Student: The target is a single-stranded DNA-binding protein from Bifidobacterium: MGAVKTVLMVEGNLARDPRFWRSDGSRPAFLSFTILHTARVRDESGGWVDGRTTGVDVTFSGAGAERMHDRMESAPGVFVRGARVVALGDVADVPNAWIGSNGEAGASLRLLGYRIFPDQLVNQARRARRDMATEADARPSDVAGPGARTVAVEDPGGGDDFDPWADD

The starting minibinder is: MSREIYFFLILSSGQRYRVLVERIRQDGDVVTARARLRDDEGRFITLRLRFRLSEDDPLLTNIMISVLEALRERRRR

Co-folded model of the target and the binder:
């Protein structure tokens, strides 16, 4: 049970397939998701239009990473690029920041994840826990729905060569 | 068990809420609470929560999921 300073729940679409790094004895396991979120903003006529797309990085480490990775493997095709997900976690003190090749600065929040769920299964998972009364199974079988729709979403950040243990 | 929980909720639609959960009561494995959500324009929604607590997840996680589910049920109307 960790200390909580700023807690966030966010819906969005995965920018890419999740990345997992196994423990090697000297480094704990690490699992990373990037969620794309597009704000809706008012235009000059009072209508709603899409604003900027930004990323939220959701990470798990150690036993939490291994547990979440196990859930992913028992539900293949669920956590893939474009999947709609809901993530919950603590906002880390330091965000990711960069300057893109287009010259614009970018930043993403980092979430130290508690959980991440496929969006269409959040209702099913909550209902199953309510109906099963006396205990809930920790197995991630409740995320075994069909693969989420793959969508072409903008990827405002993230490098494929990210090493979670490298110096920034 | 009589504590308050505060978190931010960002929906895929772009709507954002500040969420306060209060009056948290537990009777066995059933939890009840009141969630007050305040949007960026100062309008608010009150949700009543009732759910069975899962031992697999901490209370905070269960409450956050319950808020999202209750909000979704309300907005389907």
């Amino acid at each position: 049970m960790g200390a909580v300073k700023t807690v966030l729940m966010v819906e969005g679409n995965l920018a890419r397939d999740p990345r997992f790094w196994r423990s090697d004895g000297s480094r704990p396991a690490f699992l990373s998701f990037t969620i794309l979120h597009t704000a809706r903003v008012r235009d000059e006529s009072g209508g709603w239009v899409d604003g900027r797309t930004t990323g939220v990085d959701v990470t798990f480490s150690g036993a939490g990473a291994e547990r979440m990775h196990d859930r992913m493997e028992s539900a293949p095709g669920v956590f893939v690029r474009g999947a709609r997900v809901v993530a919950l976690g603590d906002v880390a003190d330091v965000p990711n920041a960069w300057i893109g090749s287009n010259g614009e600065a970018g930043a993403s929040l980092r979430l130290l994840g508690y959980r991440i769920f496929p969006d269409q299964l959040v209702n099913q998972a909550r209902r199953a826990r309510r109906d099963m009364a006396t205990e809930a199974d920790a197995r991630p079988s409740d995320v075994a729905g069909p693969g989420a729709r793959t969508v072409a979403v903008e990827d405002p950040g993230g490098g494929d060569d990210f090493d979670p243990w490298a110096d920034d | 068990m009589s504590r308050e929980i505060y978190f931010f909720l960002i929906l895929s639609s772009g709507q954002r809420y500040r969420v306060l959960v209060e009056r948290i009561r537990q009777d066995g494995d059933v939890v009840t609470a009141r969630a007050r959500l305040r949007d960026d324009e100062g309008r608010f929604i009150t949700l009543r929560l009732r759910f069975r607590l899962s031992e697999d997840d901490p209370l905070l996680t269960n409450i956050m999921i319950s808020v999202l589910e209750a909000l979704r049920e309300r907005r389907r109307r």

Where do they meet?

Tutor: The binder's first strand pairs with the target strand running from Val7 to Glu11. Its helix covers target Met9, Val86, Leu88 and Phe117, with salt bridges nearby. All the structures and changes in binding here are computed, not measured.

Student: What happens with I10T and L11K?

Tutor: The modelled interaction gets much weaker, with no reliable pose. In the pairing strand, binder Ile10 rests on target Leu8, Val10 and His37, and Leu11 on target Glu11. Polar replacements probably lose that packing, though the two effects cannot be separated.

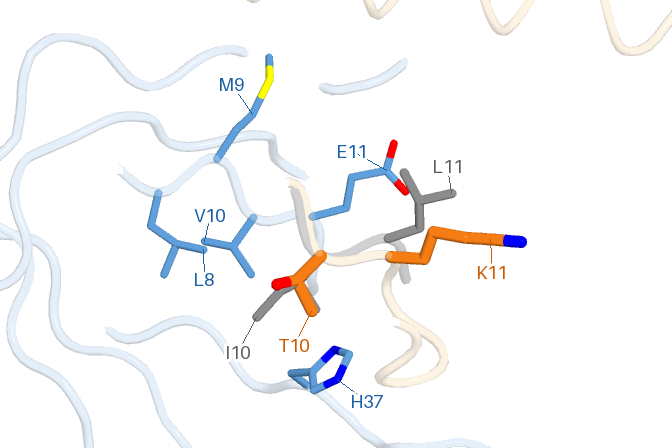
I10T and L11K near target Leu8, Val10, Glu11 and His37, with old side chains gray, new ones orange and target residues blue. In every panel, a dashed line is a polar contact in that particular model; a bond that most other predictions lack is treated as absent in the text.

Student: And F51T with L68D?

Tutor: Predicted binding weakens sharply, and the binder finds no dependable position. Its Phe51 has no steady contact, but its helix residue Leu68 covers target Met9 and Val86, where a charge would probably be costly to bury.

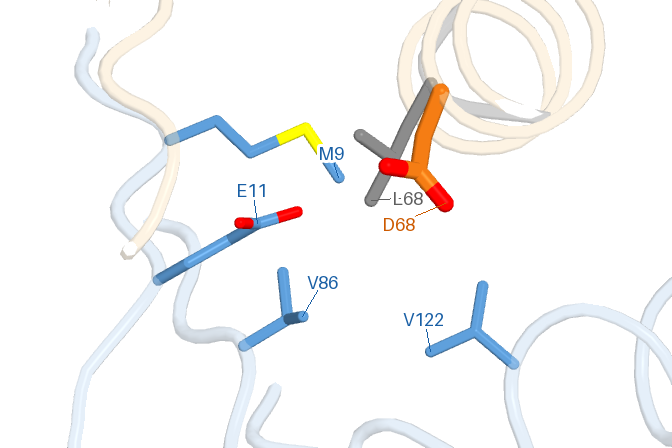
L68D beside target Met9, Glu11 and Val86.

Student: What about F7Y and L68I?

Tutor: The modelled interaction is weaker, in a different pose. Binder position 7 trades target Met9 for Lys5 while keeping Val7, and position 68 trades target Val86 for Leu88. Shape may matter as well as hydrophobicity.

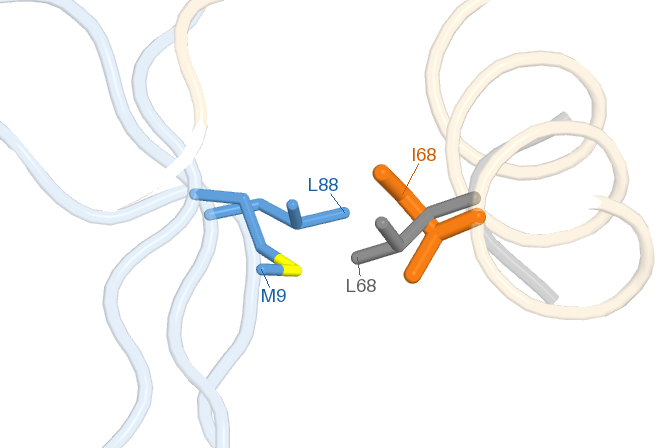
L68I with target Met9 and Leu88.

Student: Suppose the swaps are R52L and E69L.

Tutor: They weaken the modelled interaction and change the pose. Binder residue 52 moves from target Arg130 to Arg149. In the helix, Glu69 loses its salt bridge to target Arg126, and the leucine only grazes target Phe117, perhaps too little to compensate.

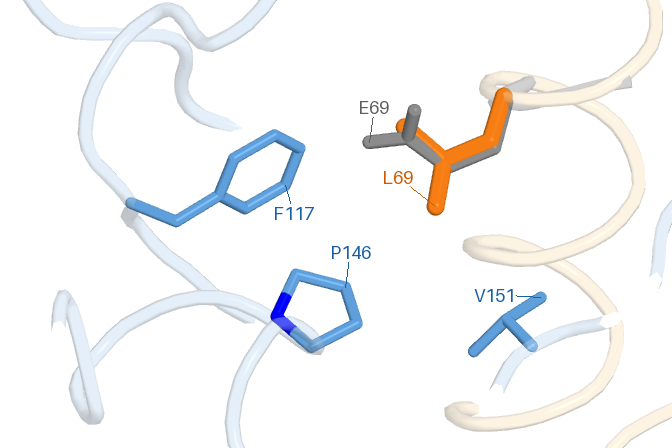
E69L near target Phe117, Pro146 and Val151.

Student: How do F7S and S12N fare?

Tutor: The modelled interaction becomes far weaker, with no trustworthy placement. Serine is probably too small to replace binder Phe7 on target Val7 and Met9. Asparagine may also disturb the hydrogen bonds from binder Ser12 to target Glu11 and Arg84.

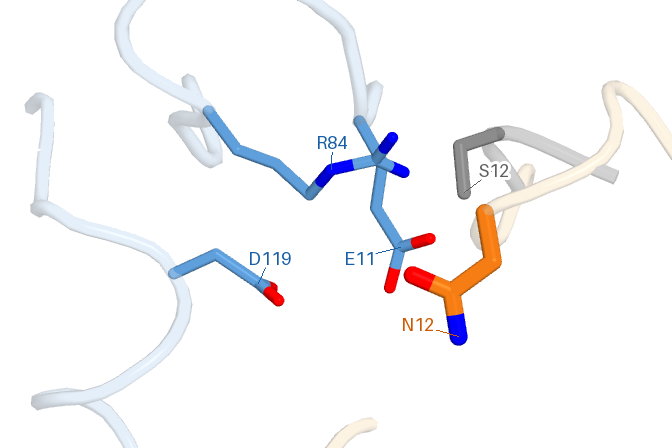
S12N near target Glu11, Arg84 and Asp119.

Student: And F51Q with L68Y?

Tutor: The modelled interaction gets stronger, making this the best design so far. With a shift in pose, binder Tyr68 keeps leucine's contacts with target Met9 and Val86, adds packing on Glu11 and Phe117, and hydrogen-bonds to Glu11 and Asp119. A ring tipped with a hydroxyl seems suited to a greasy patch with an acidic rim. Binder Gln51 only brushes target Gly147 and Arg149, but its share is unknown.

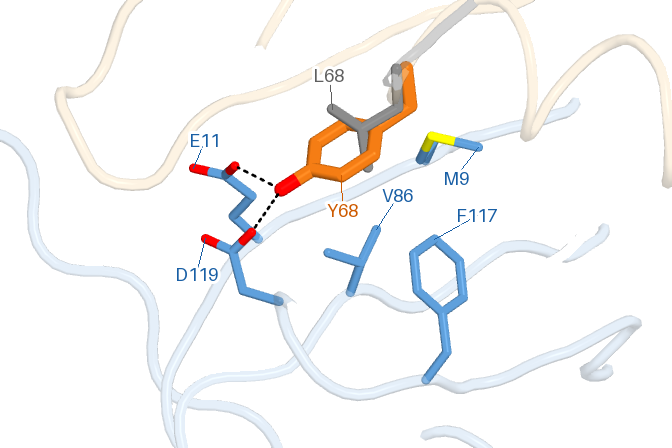
L68Y among target Met9, Glu11, Val86, Phe117 and Asp119.

Student: From there, what do Y68V and E69S do?

Tutor: They leave the modelled interaction much weaker, in another pose. Binder Val68 reaches only target Leu88, and Ser69 loses the salt bridge that Glu69 makes with target Arg149 in the best design so far. Both may simply be too short.

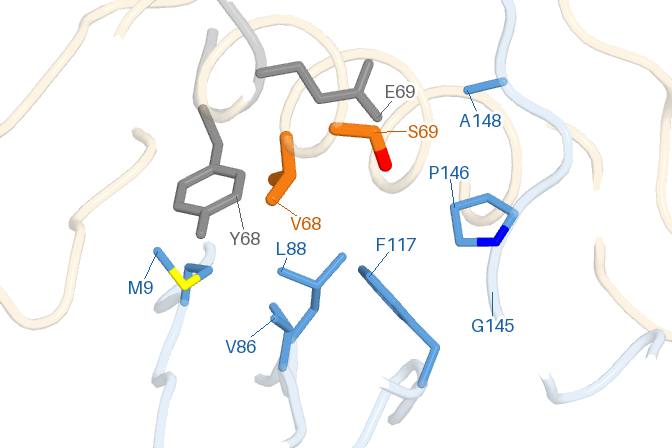
Y68V and E69S near target Met9, Val86, Leu88 and Phe117.

Student: What about Y6E and L11Y?

Tutor: Predicted binding is far weaker, and no pose is convincing. Binder Tyr6 merely skims target Val7, while Leu11 lies against target Glu11. Added charge or bulk could upset the pairing strand, but the contacts do not say which.

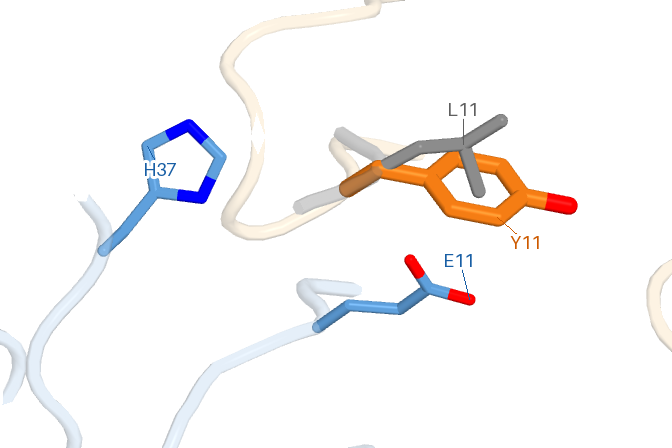
L11Y beside target Glu11 and His37.

Student: And Y68E with R77S?

Tutor: The modelled interaction weakens greatly, without a settled pose. Binder Arg77 has no lasting contact, so suspicion falls on Glu68, which would remove the ring and bring negative charge near target Glu11 and Asp119.

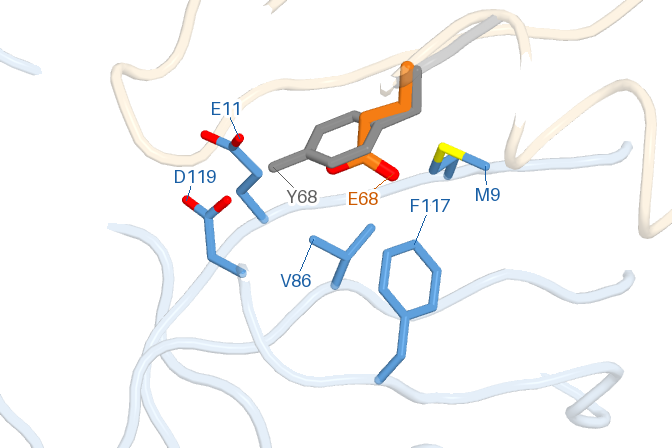
Y68E among target Met9, Glu11, Val86, Phe117 and Asp119.

Student: How about I10L and Q51V?

Tutor: This candidate strengthens the modelled interaction and becomes the best design so far. Binder Leu10 keeps the backbone pairing and the packing on target Leu8 and Val10, but leaves His37. Binder Val51 hardly touches target Arg149. As the pose shifts, binder Ser12 gives up one hydrogen bond to target Glu11 and gains a backbone bond with Arg40. That may help, though neither swap can be credited alone.

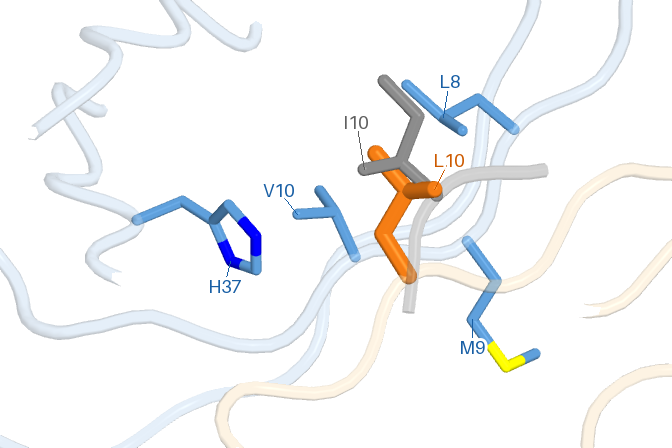
I10L with target Leu8, Met9, Val10 and His37.

Student: What follows from G14E and R34I?

Tutor: A much weaker modelled interaction. Binder Gly14 sits lightly against target Ala39 and Arg40, and glutamate only grazes Arg40. Binder position 34 makes no steady contact either way. Backbone hydrogen bonds vanish between binder Ser12 and target Arg40, and between binder Asp56 and target Arg71, so a side chain at 14 may nudge the binder aside.

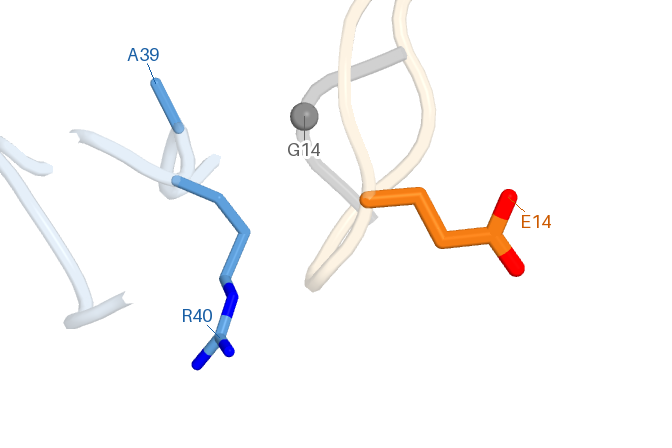
G14E beside target Ala39 and Arg40.

Student: And D57N with Y68F?

Tutor: The modelled interaction gets far weaker. Binder Asn57 exchanges salt bridges with target Arg71 and Arg115 for a hydrogen bond to Arg115. Binder Phe68 still covers target Met9 and Val86, but loses Phe117 and the hydrogen bond to Glu11. Either loss could matter.

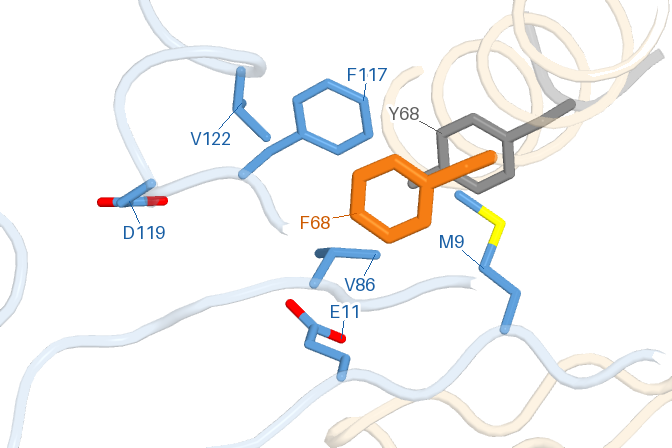
Y68F near target Met9, Glu11, Val86 and Phe117.

Student: What do G14I and R34N give?

Tutor: Much weaker predicted binding. Binder Ile14 reaches target Trp48, while Asn34 stays out of contact. The pose shifts, separating binder Phe7 from target Met9, and binder Asp56 and Asp57 from target Arg71. Glycine's small size may be useful, although position 34 changes in both candidates that replace it.

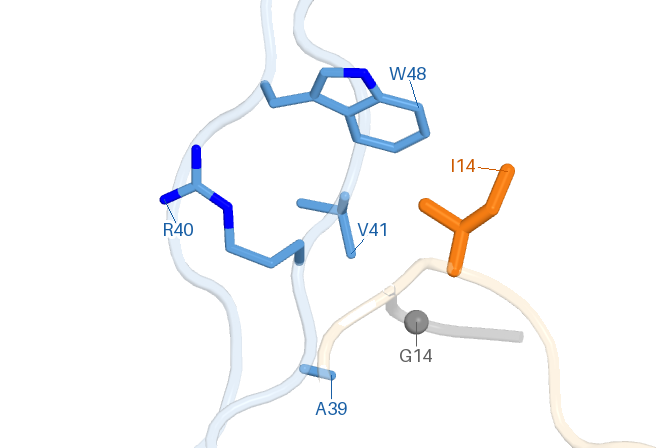
G14I near target Ala39, Arg40 and Trp48.

Student: Then S12G and M64L?

Tutor: The modelled interaction is considerably weaker. Binder Gly12 loses serine's hydrogen bonds to target Glu11, Arg40 and Arg84, and binder Leu64 loses target Leu88. The strand slips by two residues, with binder Leu10 now pairing with target Val7. Serine may help hold the alignment.

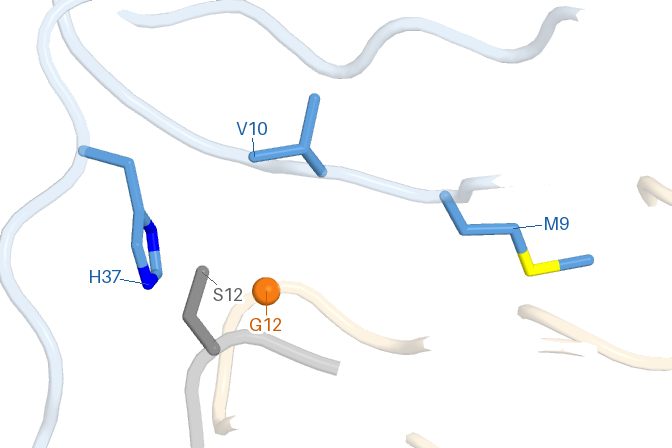
S12G with target Met9, Val10 and His37.

Student: What about T46V and D56E?

Tutor: The modelled interaction is essentially unchanged, so neither is kept. Binder position 46 brushes target Phe162 instead of Glu154. Binder residue 56 bonds to target Arg71 through its backbone, which presumably lets its side chain vary.

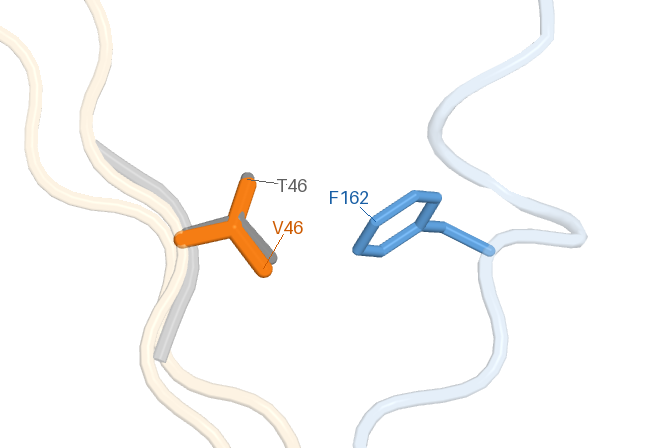
T46V beside target Phe162.

Student: And R25H with A33L?

Tutor: Predicted binding stays about level, and these are also set aside. Neither binder strand position touches the target steadily, before or after, which probably explains it.

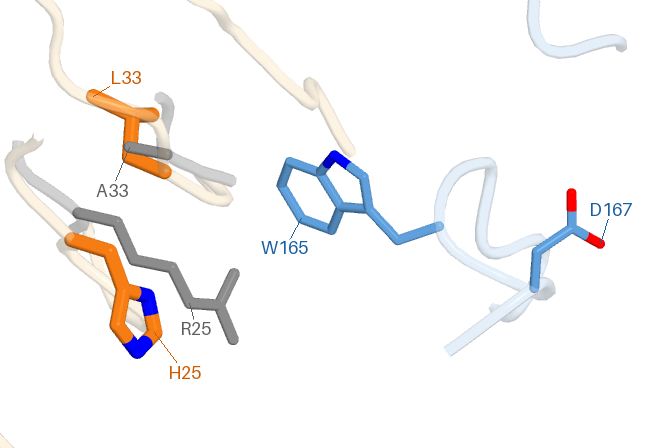
R25H and A33L, with target Trp165 and Asp167.

Student: How do L9Q and R23Q turn out?

Tutor: The modelled interaction gets weaker. Binder Leu9 packs against target Met9, whereas Gln9 makes backbone bonds with target Val7 and Met9, suggesting a slipped strand. Binder Phe7 loses both those partners, and position 23 lets go of target Ala166.

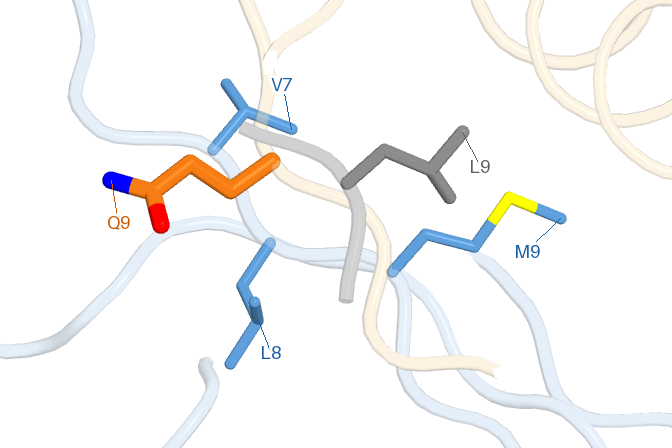
L9Q along target Val7, Leu8 and Met9.

Student: And L49K with D57T?

Tutor: There is little change in the modelled interaction, so they are not carried forward. Binder position 49 has no steady contact. Binder Thr57 loses both salt bridges but packs and hydrogen-bonds with target Arg115. The charge thus looks dispensable, hinting that Y68F accounts for the drop seen alongside D57N.

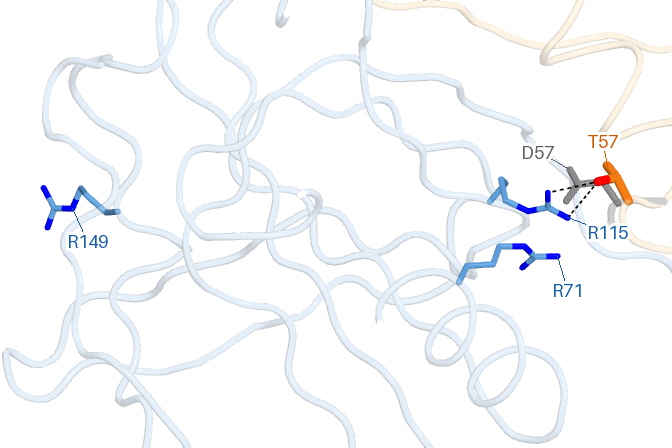
D57T near target Arg71, Arg115 and Arg149.

Student: Which design is best overall?

Tutor: The one carrying I10L, F51V and L68Y, whose modelled interaction is much stronger than the starting design's, with a confidently predicted interface: MSREIYFFLLLSSGQRYRVLVERIRQDGDVVTARARLRDDEGRFITLRLRVRLSEDDPLLTNIMISVYEALRERRRR

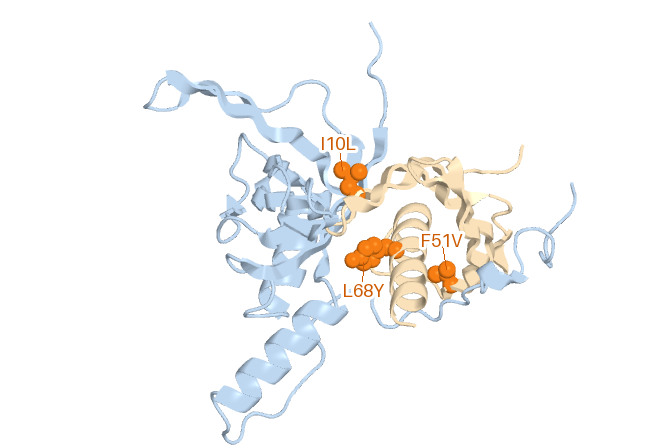
The final complex, with the target pale blue, the binder pale orange and side chains that differ from the start as orange spheres.

Student: So what does this target want from a binder?

Tutor: The predictions favor a strand paired with target Val7, Met9 and Glu11, with hydrophobic side chains at binder positions 7 to 11, followed by a hydrogen-bonding Ser12 and probably a small Gly14. On the binder helix, they favor Met64 and Ile65 covering target Leu88, Tyr114 and Phe117, Tyr68 spanning target Met9 and Val86 to reach Glu11, and Arg72 meeting target Glu11 and Asp119. Binder positions 56 and 57 tolerate some variation.

Since every candidate pairs two swaps, the cautions are inferences: avoid polar replacements in the pairing strand, bulk at binder position 14, and short, acidic or hydroxyl-free side chains at binder position 68.